# Swaps at the interface of a minibinder and a DUF192 protein

The target was the DUF192 domain-containing protein from Olsenella profusa.

Target sequence: MSATVVRHVRTPTWSGDVRVLDTFSQRLRGLLGTNASTLPVLICRCSSIHTVGMGYPIDVAFVDGRGVVCGVHRGLMPGKVVSCHGARCVLERPSHSGIWVRESERLEF

Starting binder sequence: LDEYENAIIYIIRLIEYGGVKPSKEQIEAIKRFLAAIKERLKREGIESPNLEHGISILEAVLAKLQ

The predicted pose of the binder on its target:
């Protein structure tokens, strides 16, 4: 249950290791119960996210079926809901001032 | 099916992590929602382990409220 796949993701402006969340339980928890230094997560089969129960703001990128970033939200406060039509997965991290992915960039693994 | 899973996640988070205490009417509405999903899966012959898992979790959450 706790065996999480880690993959390295690249875009023209950003790169990093991410935890891939695929099972219902993994997707339910997302970043919940983690501290602000946790790795970013890639949430599979997702076009809408919410920050209910979060203890810190998050940076979000929606990714479509071609692997292209189609929506970006930075500093999303707890208790919010955002969505992106056409998104197939979502990349999330605890918010910080460093570089994040940009709209129209393609994710490479 | 993904929208069902996402709705179930949202409801669980509101109740378990968001401090929401649903009214009796809201609990019954959620139960009807879950029953409708189960009926559709049966009617269409669809197997979705993730959705079934989510339904089971939310049912357990609701049972604790009663």
């Amino acid at each position: 249950m706790s065996a999480t796949v880690v993959r390295h993701v690249r875009t023209p402006t950003w790169s990093g290791d991410v935890r891939v969340l695929d099972t219902f339980s993994q997707r339910l928890r997302g970043l919940l119960g983690t501290n602000a230094s946790t790795l970013p997560v890639l949430i599979c089969r997702c076009s809408s996210i919410h920050t209910v129960g979060m203890g810190y703001p998050i940076d979000v990128a929606f990714v479509d079926g071609r692997g292209v970033v189609c929506g970006v939200h930075r500093g999303l406060m707890p208790g919010k809901v955002v969505s992106c039509h056409g998104a197939r997965c979502v990349l999330e991290r605890p918010s910080h001032s460093g570089i994040w992915v940009r709209e129209s960039e393609r994710l490479e693994f | 099916l993904d929208e069902y899973e996402n709705a179930i996640i949202y409801i669980i988070r509101l109740i378990e992590y968001g401090g929401v205490k649903p009214s009796k009417e809201q609990i019954e509405a959620i139960k009807r929602f879950l029953a409708a999903i189960k009926e559709r899966l049966k009617r269409e012959g669809i197997e979705s382990p993730n959705l079934e898992h989510g339904i089971s979790i939310l049912e357990a959450v609701l049972a604790k409220l009663q």

All structures and outcomes here were computed, and none has been confirmed by experiment.

## Helices 1 and 3 and the surface around target Phe24

Trial 1, p.Asp2Glu/p.His53Tyr, was predicted to be deleterious relative to the starting design, the first running best. Binder Asp2, just before helix 1, had rested against target Arg45, while His53 in binder helix 3 had grazed target Phe24 and Ser25. The swaps lengthened one side chain and enlarged the other, but the variant could not be placed reliably on the target, leaving the cause open.

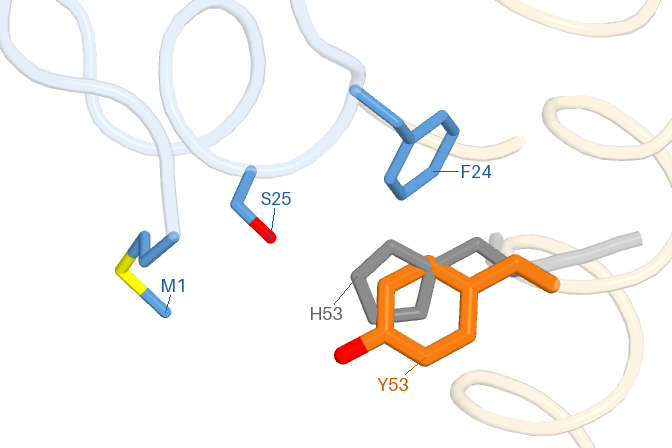
The p.His53Tyr swap near target Phe24 and Ser25, with the old side chain gray, the new one orange and target residues blue, as in every close-up. These views use one predicted model apiece and draw its polar contacts as dashes; the text counts only contacts that most of the models share.

Trial 2, p.Leu14Met/p.Tyr17Val, was inferior by the score. In binder helix 1, Leu14 had lain against target Val52 and Tyr17 against target Leu32. Methionine is more flexible than leucine and valine much shorter than tyrosine, so either might have loosened this nonpolar patch. No dependable model of the complex emerged.

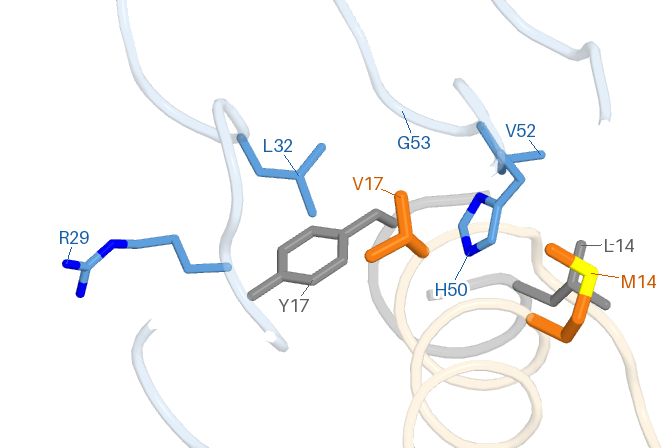
The swaps p.Leu14Met/p.Tyr17Val, with target Leu32, His50 and Val52.

Trial 3, p.Asn50Asp, was predicted to be neutral and was not kept. Asn50 in binder helix 3 had touched target Phe24 and hydrogen-bonded to its backbone. Aspartate retained the touch but traded the bond for a salt bridge to target Arg45, while binder Arg13 gained a bond to the backbone of target Arg29. The gains and the loss apparently balanced.

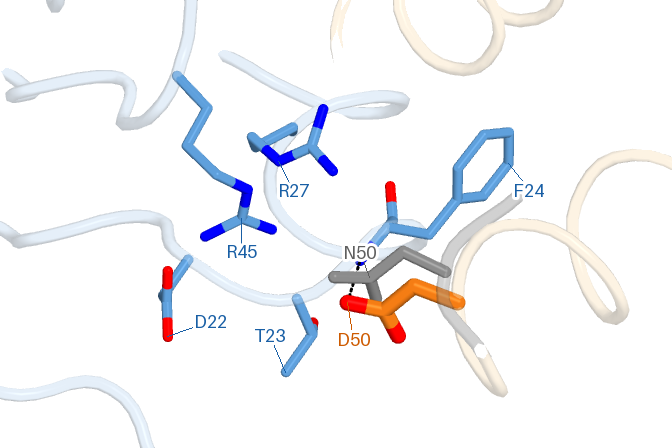
The p.Asn50Asp swap, with target Phe24, Arg27 and Arg45.

Trial 4, p.Ile8Tyr, was expected to hurt badly. Ile8 in binder helix 1 had been one of several nonpolar side chains against target Phe24, and with tyrosine there the binding mode became uncertain. Since this swap came alone, the loss belonged to it. A long, rigid ring with a polar tip probably fitted poorly where a compact aliphatic group had been.

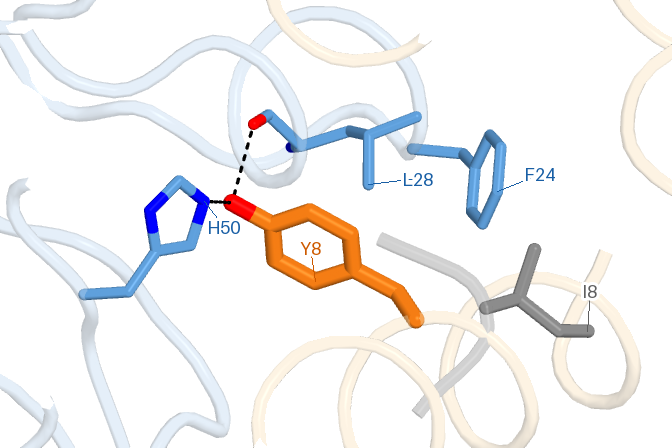
The p.Ile8Tyr swap, with target Phe24 and Leu28.

In trial 5, p.Ile8Met/p.Ile9Gln, the binder was predicted to bind more weakly. Besides the contact of binder Ile8 with target Phe24, its neighbor Ile9 had met target Phe24, Arg27 and Leu28. A polar amide may have suited that largely greasy surface poorly, although the methionine could also have contributed. The new contacts could not be established.

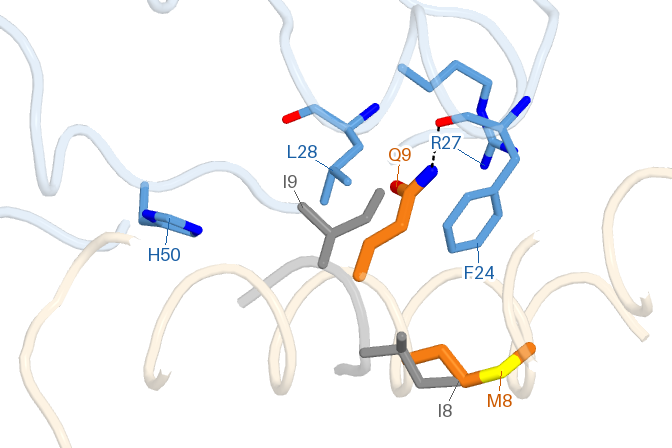
The swaps p.Ile8Met/p.Ile9Gln, with target Phe24, Arg27 and Leu28.

## The groove at target Leu28 and His50

Trial 6, p.Arg13Phe, was predicted to be strongly deleterious. Arg13 in binder helix 1 had done two jobs, lying against target Leu28, Leu32, His50 and Val52 while hydrogen-bonding to the backbones of Leu28 and His50. Phenylalanine offers nonpolar surface but cannot donate such bonds, which plausibly explained why the variant found no well-defined position.

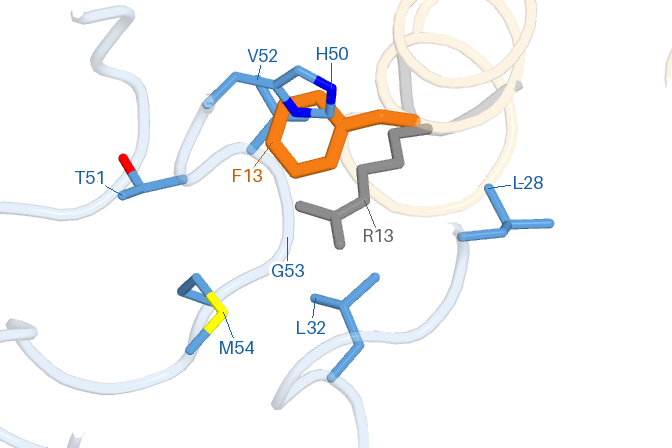
The p.Arg13Phe swap laid onto the earlier design's pose, with target Leu28, Leu32, His50 and Val52.

Trial 7, p.Ile8Glu/p.Arg13Ser/p.Leu14Trp, was far inferior by the score and gave no trustworthy complex. It put a charge where the binder had met target Phe24, shortened the side chain that had reached the target's Leu28 and His50 backbones, and added bulk beside target Val52. Any of the three could have been costly.

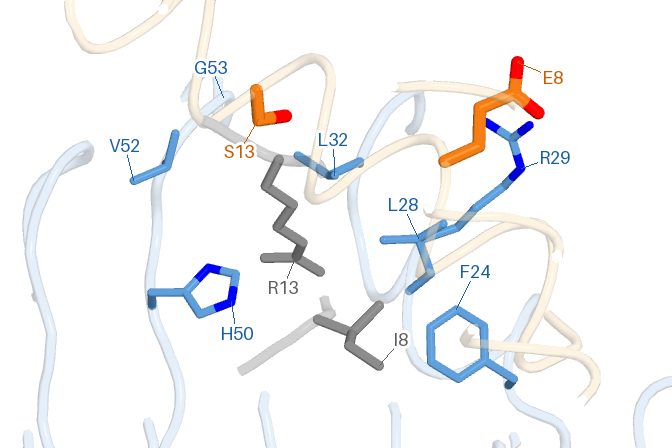
The swaps p.Ile8Glu/p.Arg13Ser laid onto the earlier design's pose, with target Phe24, Leu28 and His50.

## The region around target Thr23 and Arg27

Trial 8, p.Asn50Gln, was predicted to be beneficial and became the running best. Like the asparagine, binder Gln50 touched target Phe24 and bonded to its backbone, but it also reached target Thr23. The extra methylene seemed to extend the contact while preserving the amide's hydrogen bond, which aspartate had given up in trial 3.

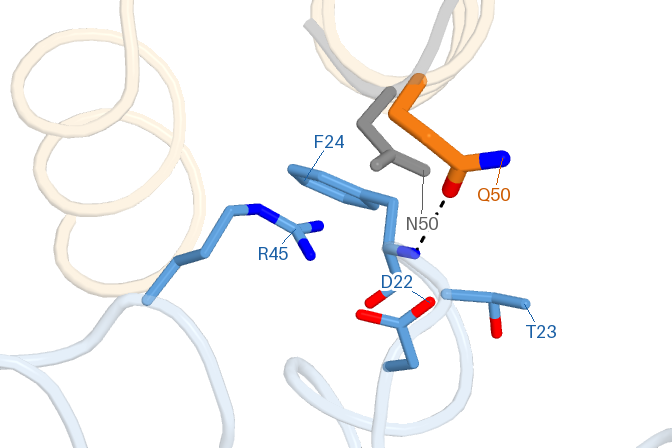
The p.Asn50Gln swap, with target Asp22, Thr23 and Phe24.

Trial 9, p.Glu5Gln/p.Asn6His, was expected to hurt severely. Glu5 in binder helix 1 had touched target Phe24 and formed salt bridges with target Arg27 and Arg45, and binder Asn6 had hydrogen-bonded to Arg27. A neutral glutamine cannot form salt bridges, a likely cost beside two arginines. The docking was unresolved, however, and the histidine may have shared responsibility.

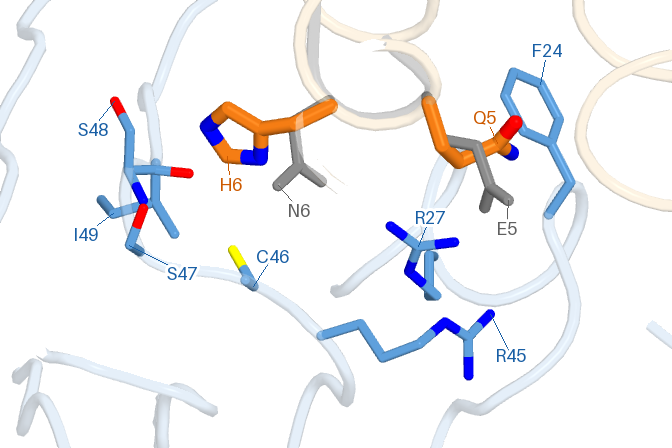
The swaps p.Glu5Gln/p.Asn6His laid onto the earlier design's pose, with target Arg27, Arg45 and Ser47.

With p.Glu5Lys/p.Ile9Leu/p.Gln50Leu, trial 10 was predicted to bind much more weakly. Lysine brought a positive charge to the binder position that had paired with target Arg27 and Arg45. One leucine reshaped the side chain against target Phe24 and Leu28, and the other removed the amide bonded to the Phe24 backbone. Repulsion was a plausible cause, but no reliable structure supported it.

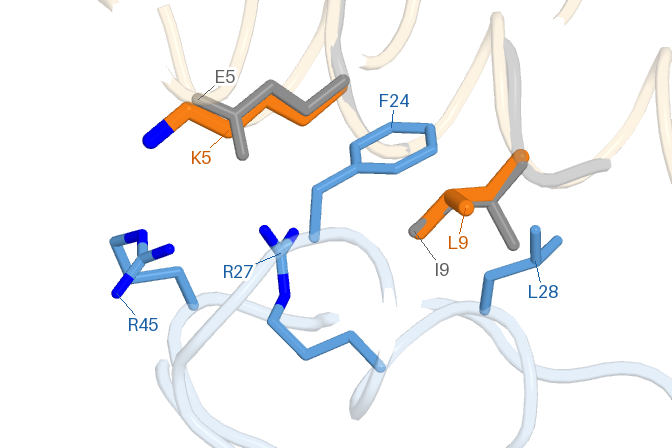
The swaps p.Glu5Lys/p.Ile9Leu laid onto the earlier design's pose, with target Phe24, Arg27, Leu28 and Arg45.

Trial 11, p.Glu5Met/p.Arg13Asn, was predicted to be highly deleterious, with the binder's placement in doubt. Methionine removed the charge facing the two target arginines. Asparagine can donate hydrogen bonds, but was probably too short to replace binder Arg13, which in the running best reached the backbones of target Leu28, Arg29 and His50.

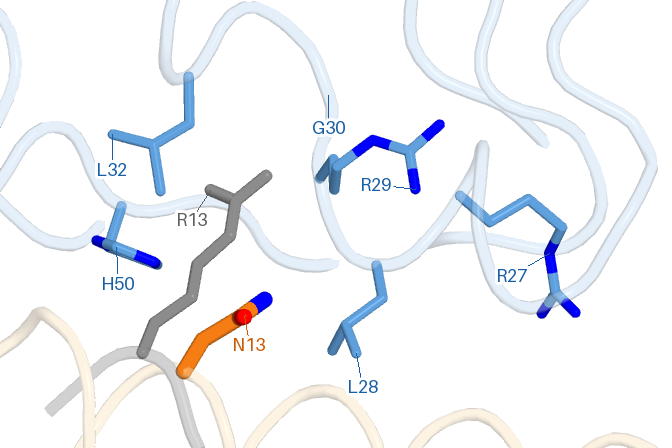
The p.Arg13Asn swap, with target Leu28, Arg29, Leu32 and His50.

## The binder's N-terminus and target Arg45 to Ser48

Trial 12, p.Leu1Asn/p.Asp2Phe/p.Asn6Glu, was far superior by the score, and all three swaps were carried forward. Binder position 1 had no stable target contact before or after. Where Asp2 had met only target Arg45, Phe2 spread across Arg45, Cys46, Ser47 and Arg88. Binder Glu6 gave up the asparagine's bond to target Arg27, instead touching Cys46 and hydrogen-bonding to the Ser47 side chain and the Ser47 and Ser48 backbones.

Aromatic rings can lie flat against arginines, and carboxylates readily accept bonds from backbone amides and hydroxyls. Together these contacts apparently outweighed the loss of the salt bridge between binder Glu5 and target Arg45, though the contribution of each swap was not isolated.

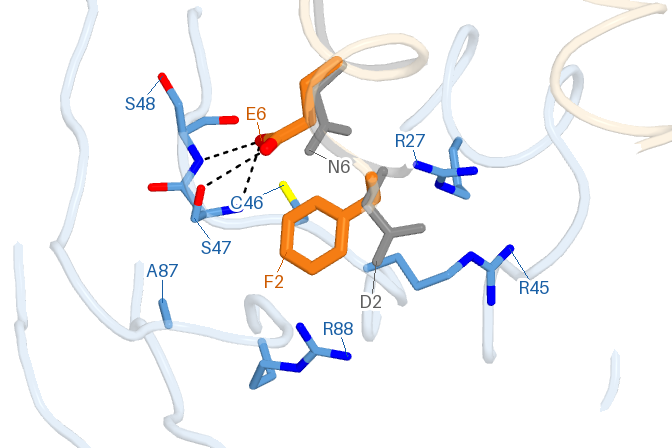
The swaps p.Asp2Phe/p.Asn6Glu, with target Arg45, Cys46, Ser47, Ser48 and Arg88.

Trial 13, p.Phe2Ala/p.Glu6Ala/p.Gln50Ser, was expected to hurt greatly. Binder Ala2 only brushed target Arg45, and Ala6 held no lasting contact, so the bonds to target Ser47 and Ser48 disappeared. Binder Ser50 skimmed target Phe24 and Arg27 without the glutamine's backbone bond or Thr23 contact. All three side chains seemed too short to do their predecessors' work.

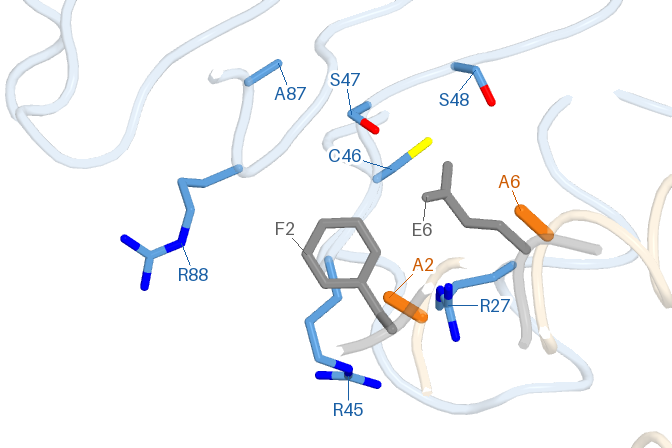
The swaps p.Phe2Ala/p.Glu6Ala, with target Arg45, Cys46, Ser47, Ser48 and Arg88.

The binder of trial 14, p.Glu5Trp/p.Glu6Leu/p.Gly18Leu, was predicted to bind far more weakly and had no credible docked arrangement. Hydrophobic side chains replaced the two binder carboxylates that had engaged target Arg27, Ser47 and Ser48, probably leaving these polar groups without partners. Binder Gly18, in the loop after helix 1, had only just reached target Val52, and leucine there might also have strained the turn.

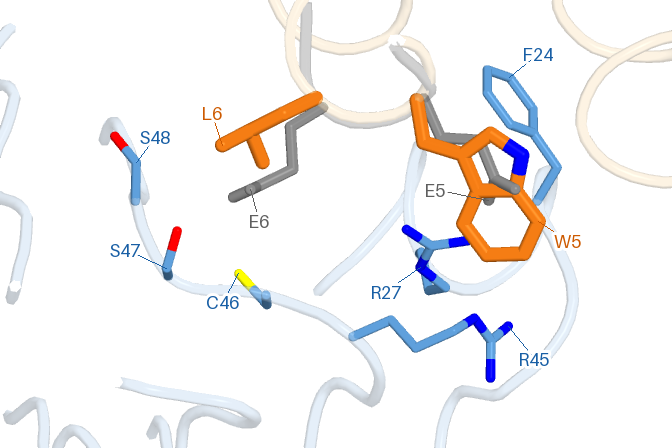
The swaps p.Glu5Trp/p.Glu6Leu laid onto the earlier design's pose, with target Arg27, Ser47 and Ser48.

## Contacts along the length of the interface

Trial 15, p.Tyr10Asn/p.Gln50Glu, was inferior by the score. Like the tyrosine, Asn10 in binder helix 1 touched target His50, and it added a backbone hydrogen bond. Binder Glu50 kept the Thr23 contact and the bond to the Phe24 backbone, and also leaned on Phe24. Meanwhile binder Arg13 exchanged its bond to the target's His50 backbone for one to the Arg27 backbone. That shift or the missing aromatic ring may have mattered, but the contacts did not clearly explain the loss.

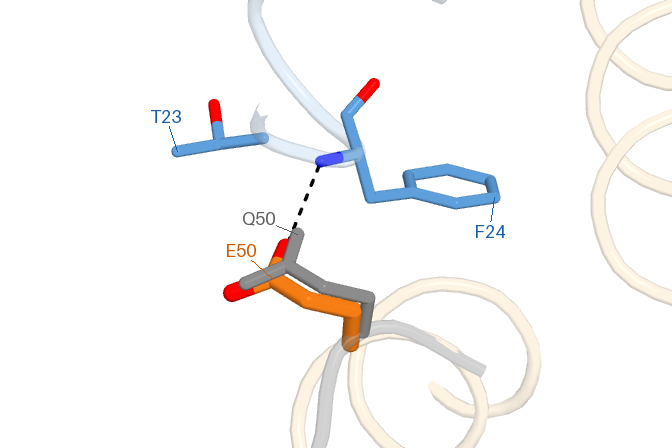
The p.Gln50Glu swap, with target Thr23 and Phe24.

Trial 16, p.Phe2Asn/p.Glu5Arg/p.Tyr17Phe, was predicted to be very deleterious. It removed the binder ring lying on target Arg45 and Arg88, reversed the charge facing target Arg27, and took the hydroxyl from the side chain beside target Leu32. The first two were the more drastic chemical changes, but the modelled complex was too uncertain to separate their effects.

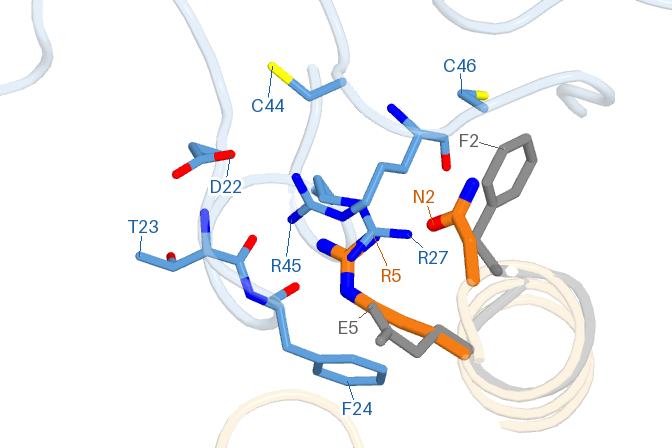
The swaps p.Phe2Asn/p.Glu5Arg laid onto the earlier design's pose, with target Phe24, Arg27 and Arg45.

Trial 17, p.Ile8Leu/p.His53Asp, was expected to help and became the running best. Binder Leu8 kept the contact with target Phe24, and Asp53 settled against that ring, which histidine had merely grazed. Binder Glu5 left Phe24 and regained its salt bridge to target Arg45, while Gln50 added bonds to target Arg27 and the Asp22 backbone. The benefit may have come from this wider adjustment, and could not be assigned to either swap alone.

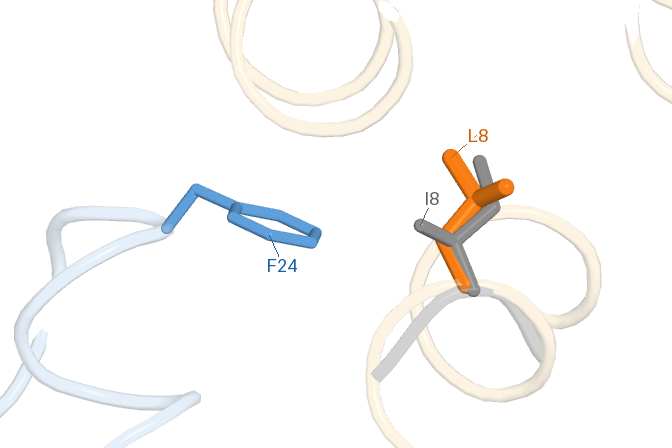
The p.Ile8Leu swap, with target Phe24.

Trial 18, p.Phe2Asp/p.Gly18Ala, was far inferior by the score. Binder Asp2 made only glancing contact with target Arg45 and none with Cys46, Ser47 or Arg88, while Ala18 remained as marginal to target Val52 as glycine had been. Elsewhere, binder Glu5 lost its bridge to Arg45, Glu6 left Cys46 and Asp53 left Phe24, although Arg13 gained a bond to the target's Arg27 backbone. Losing the ring seemed the likelier cause, but an effect of alanine on the loop was not excluded.

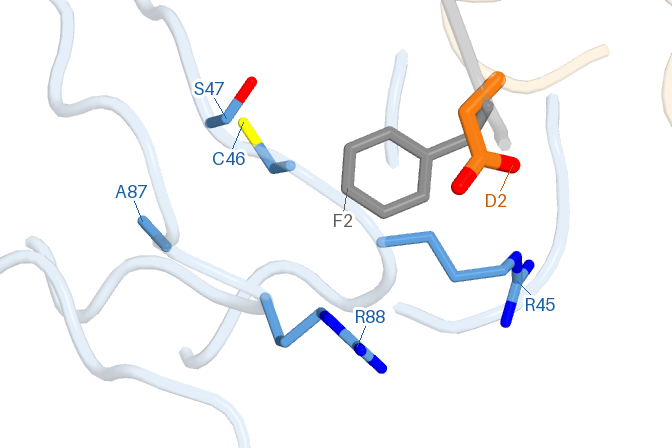
The p.Phe2Asp swap, with target Arg45, Cys46, Ser47 and Arg88.

## What the target wanted from a binder

The overall best design came from trial 17 and carried p.Leu1Asn/p.Asp2Phe/p.Asn6Glu/p.Ile8Leu/p.Asn50Gln/p.His53Asp. It was predicted to bind much more tightly than the starting design, and its interface was modelled with confidence.

Final binder sequence: NFEYEEALIYIIRLIEYGGVKPSKEQIEAIKRFLAAIKERLKREGIESPQLEDGISILEAVLAKLQ

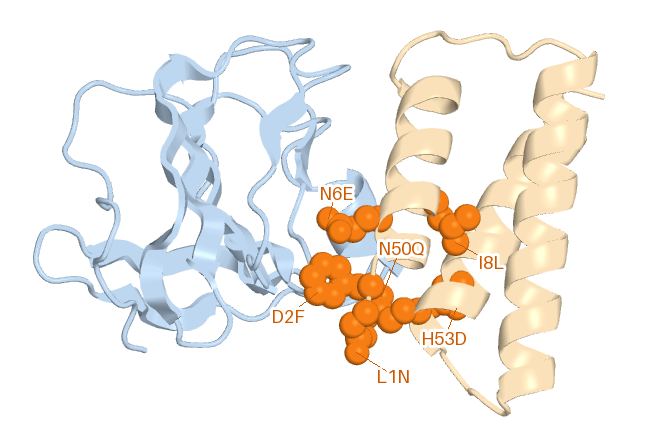
The whole final complex, with the target pale blue, the binder pale orange and the side chains that differ from the start as orange spheres.

The predictions favored an aromatic ring at binder position 2, across target Arg45 to Ser47 and Arg88, and glutamates at positions 5 and 6. The first paired with target Arg27 and Arg45, and the second bonded to Ser47 and Ser48. This evidence came from combined swaps, so it supported the arrangement more firmly than any one residue.

Around target Phe24 and Leu28, they favored aliphatic side chains such as binder Leu8 and Ile9, supported by the untested Ile12 and Ile57, with Asp53 alongside. Glutamine at binder position 50 offered both reach and hydrogen bonding. Binder Arg13 combined a long stem with donors for the target backbone, and the best design retained Tyr10, Leu14 and Tyr17 against target His50, Val52 and Leu32, respectively.

The clearest swaps to avoid were tyrosine at binder position 8 and phenylalanine at 13, each strongly disfavored on its own. In combination with other swaps, the predictions also went against removing or reversing the charge at 5, replacing Phe2 with a small residue, making position 6 nonpolar and shortening Arg13.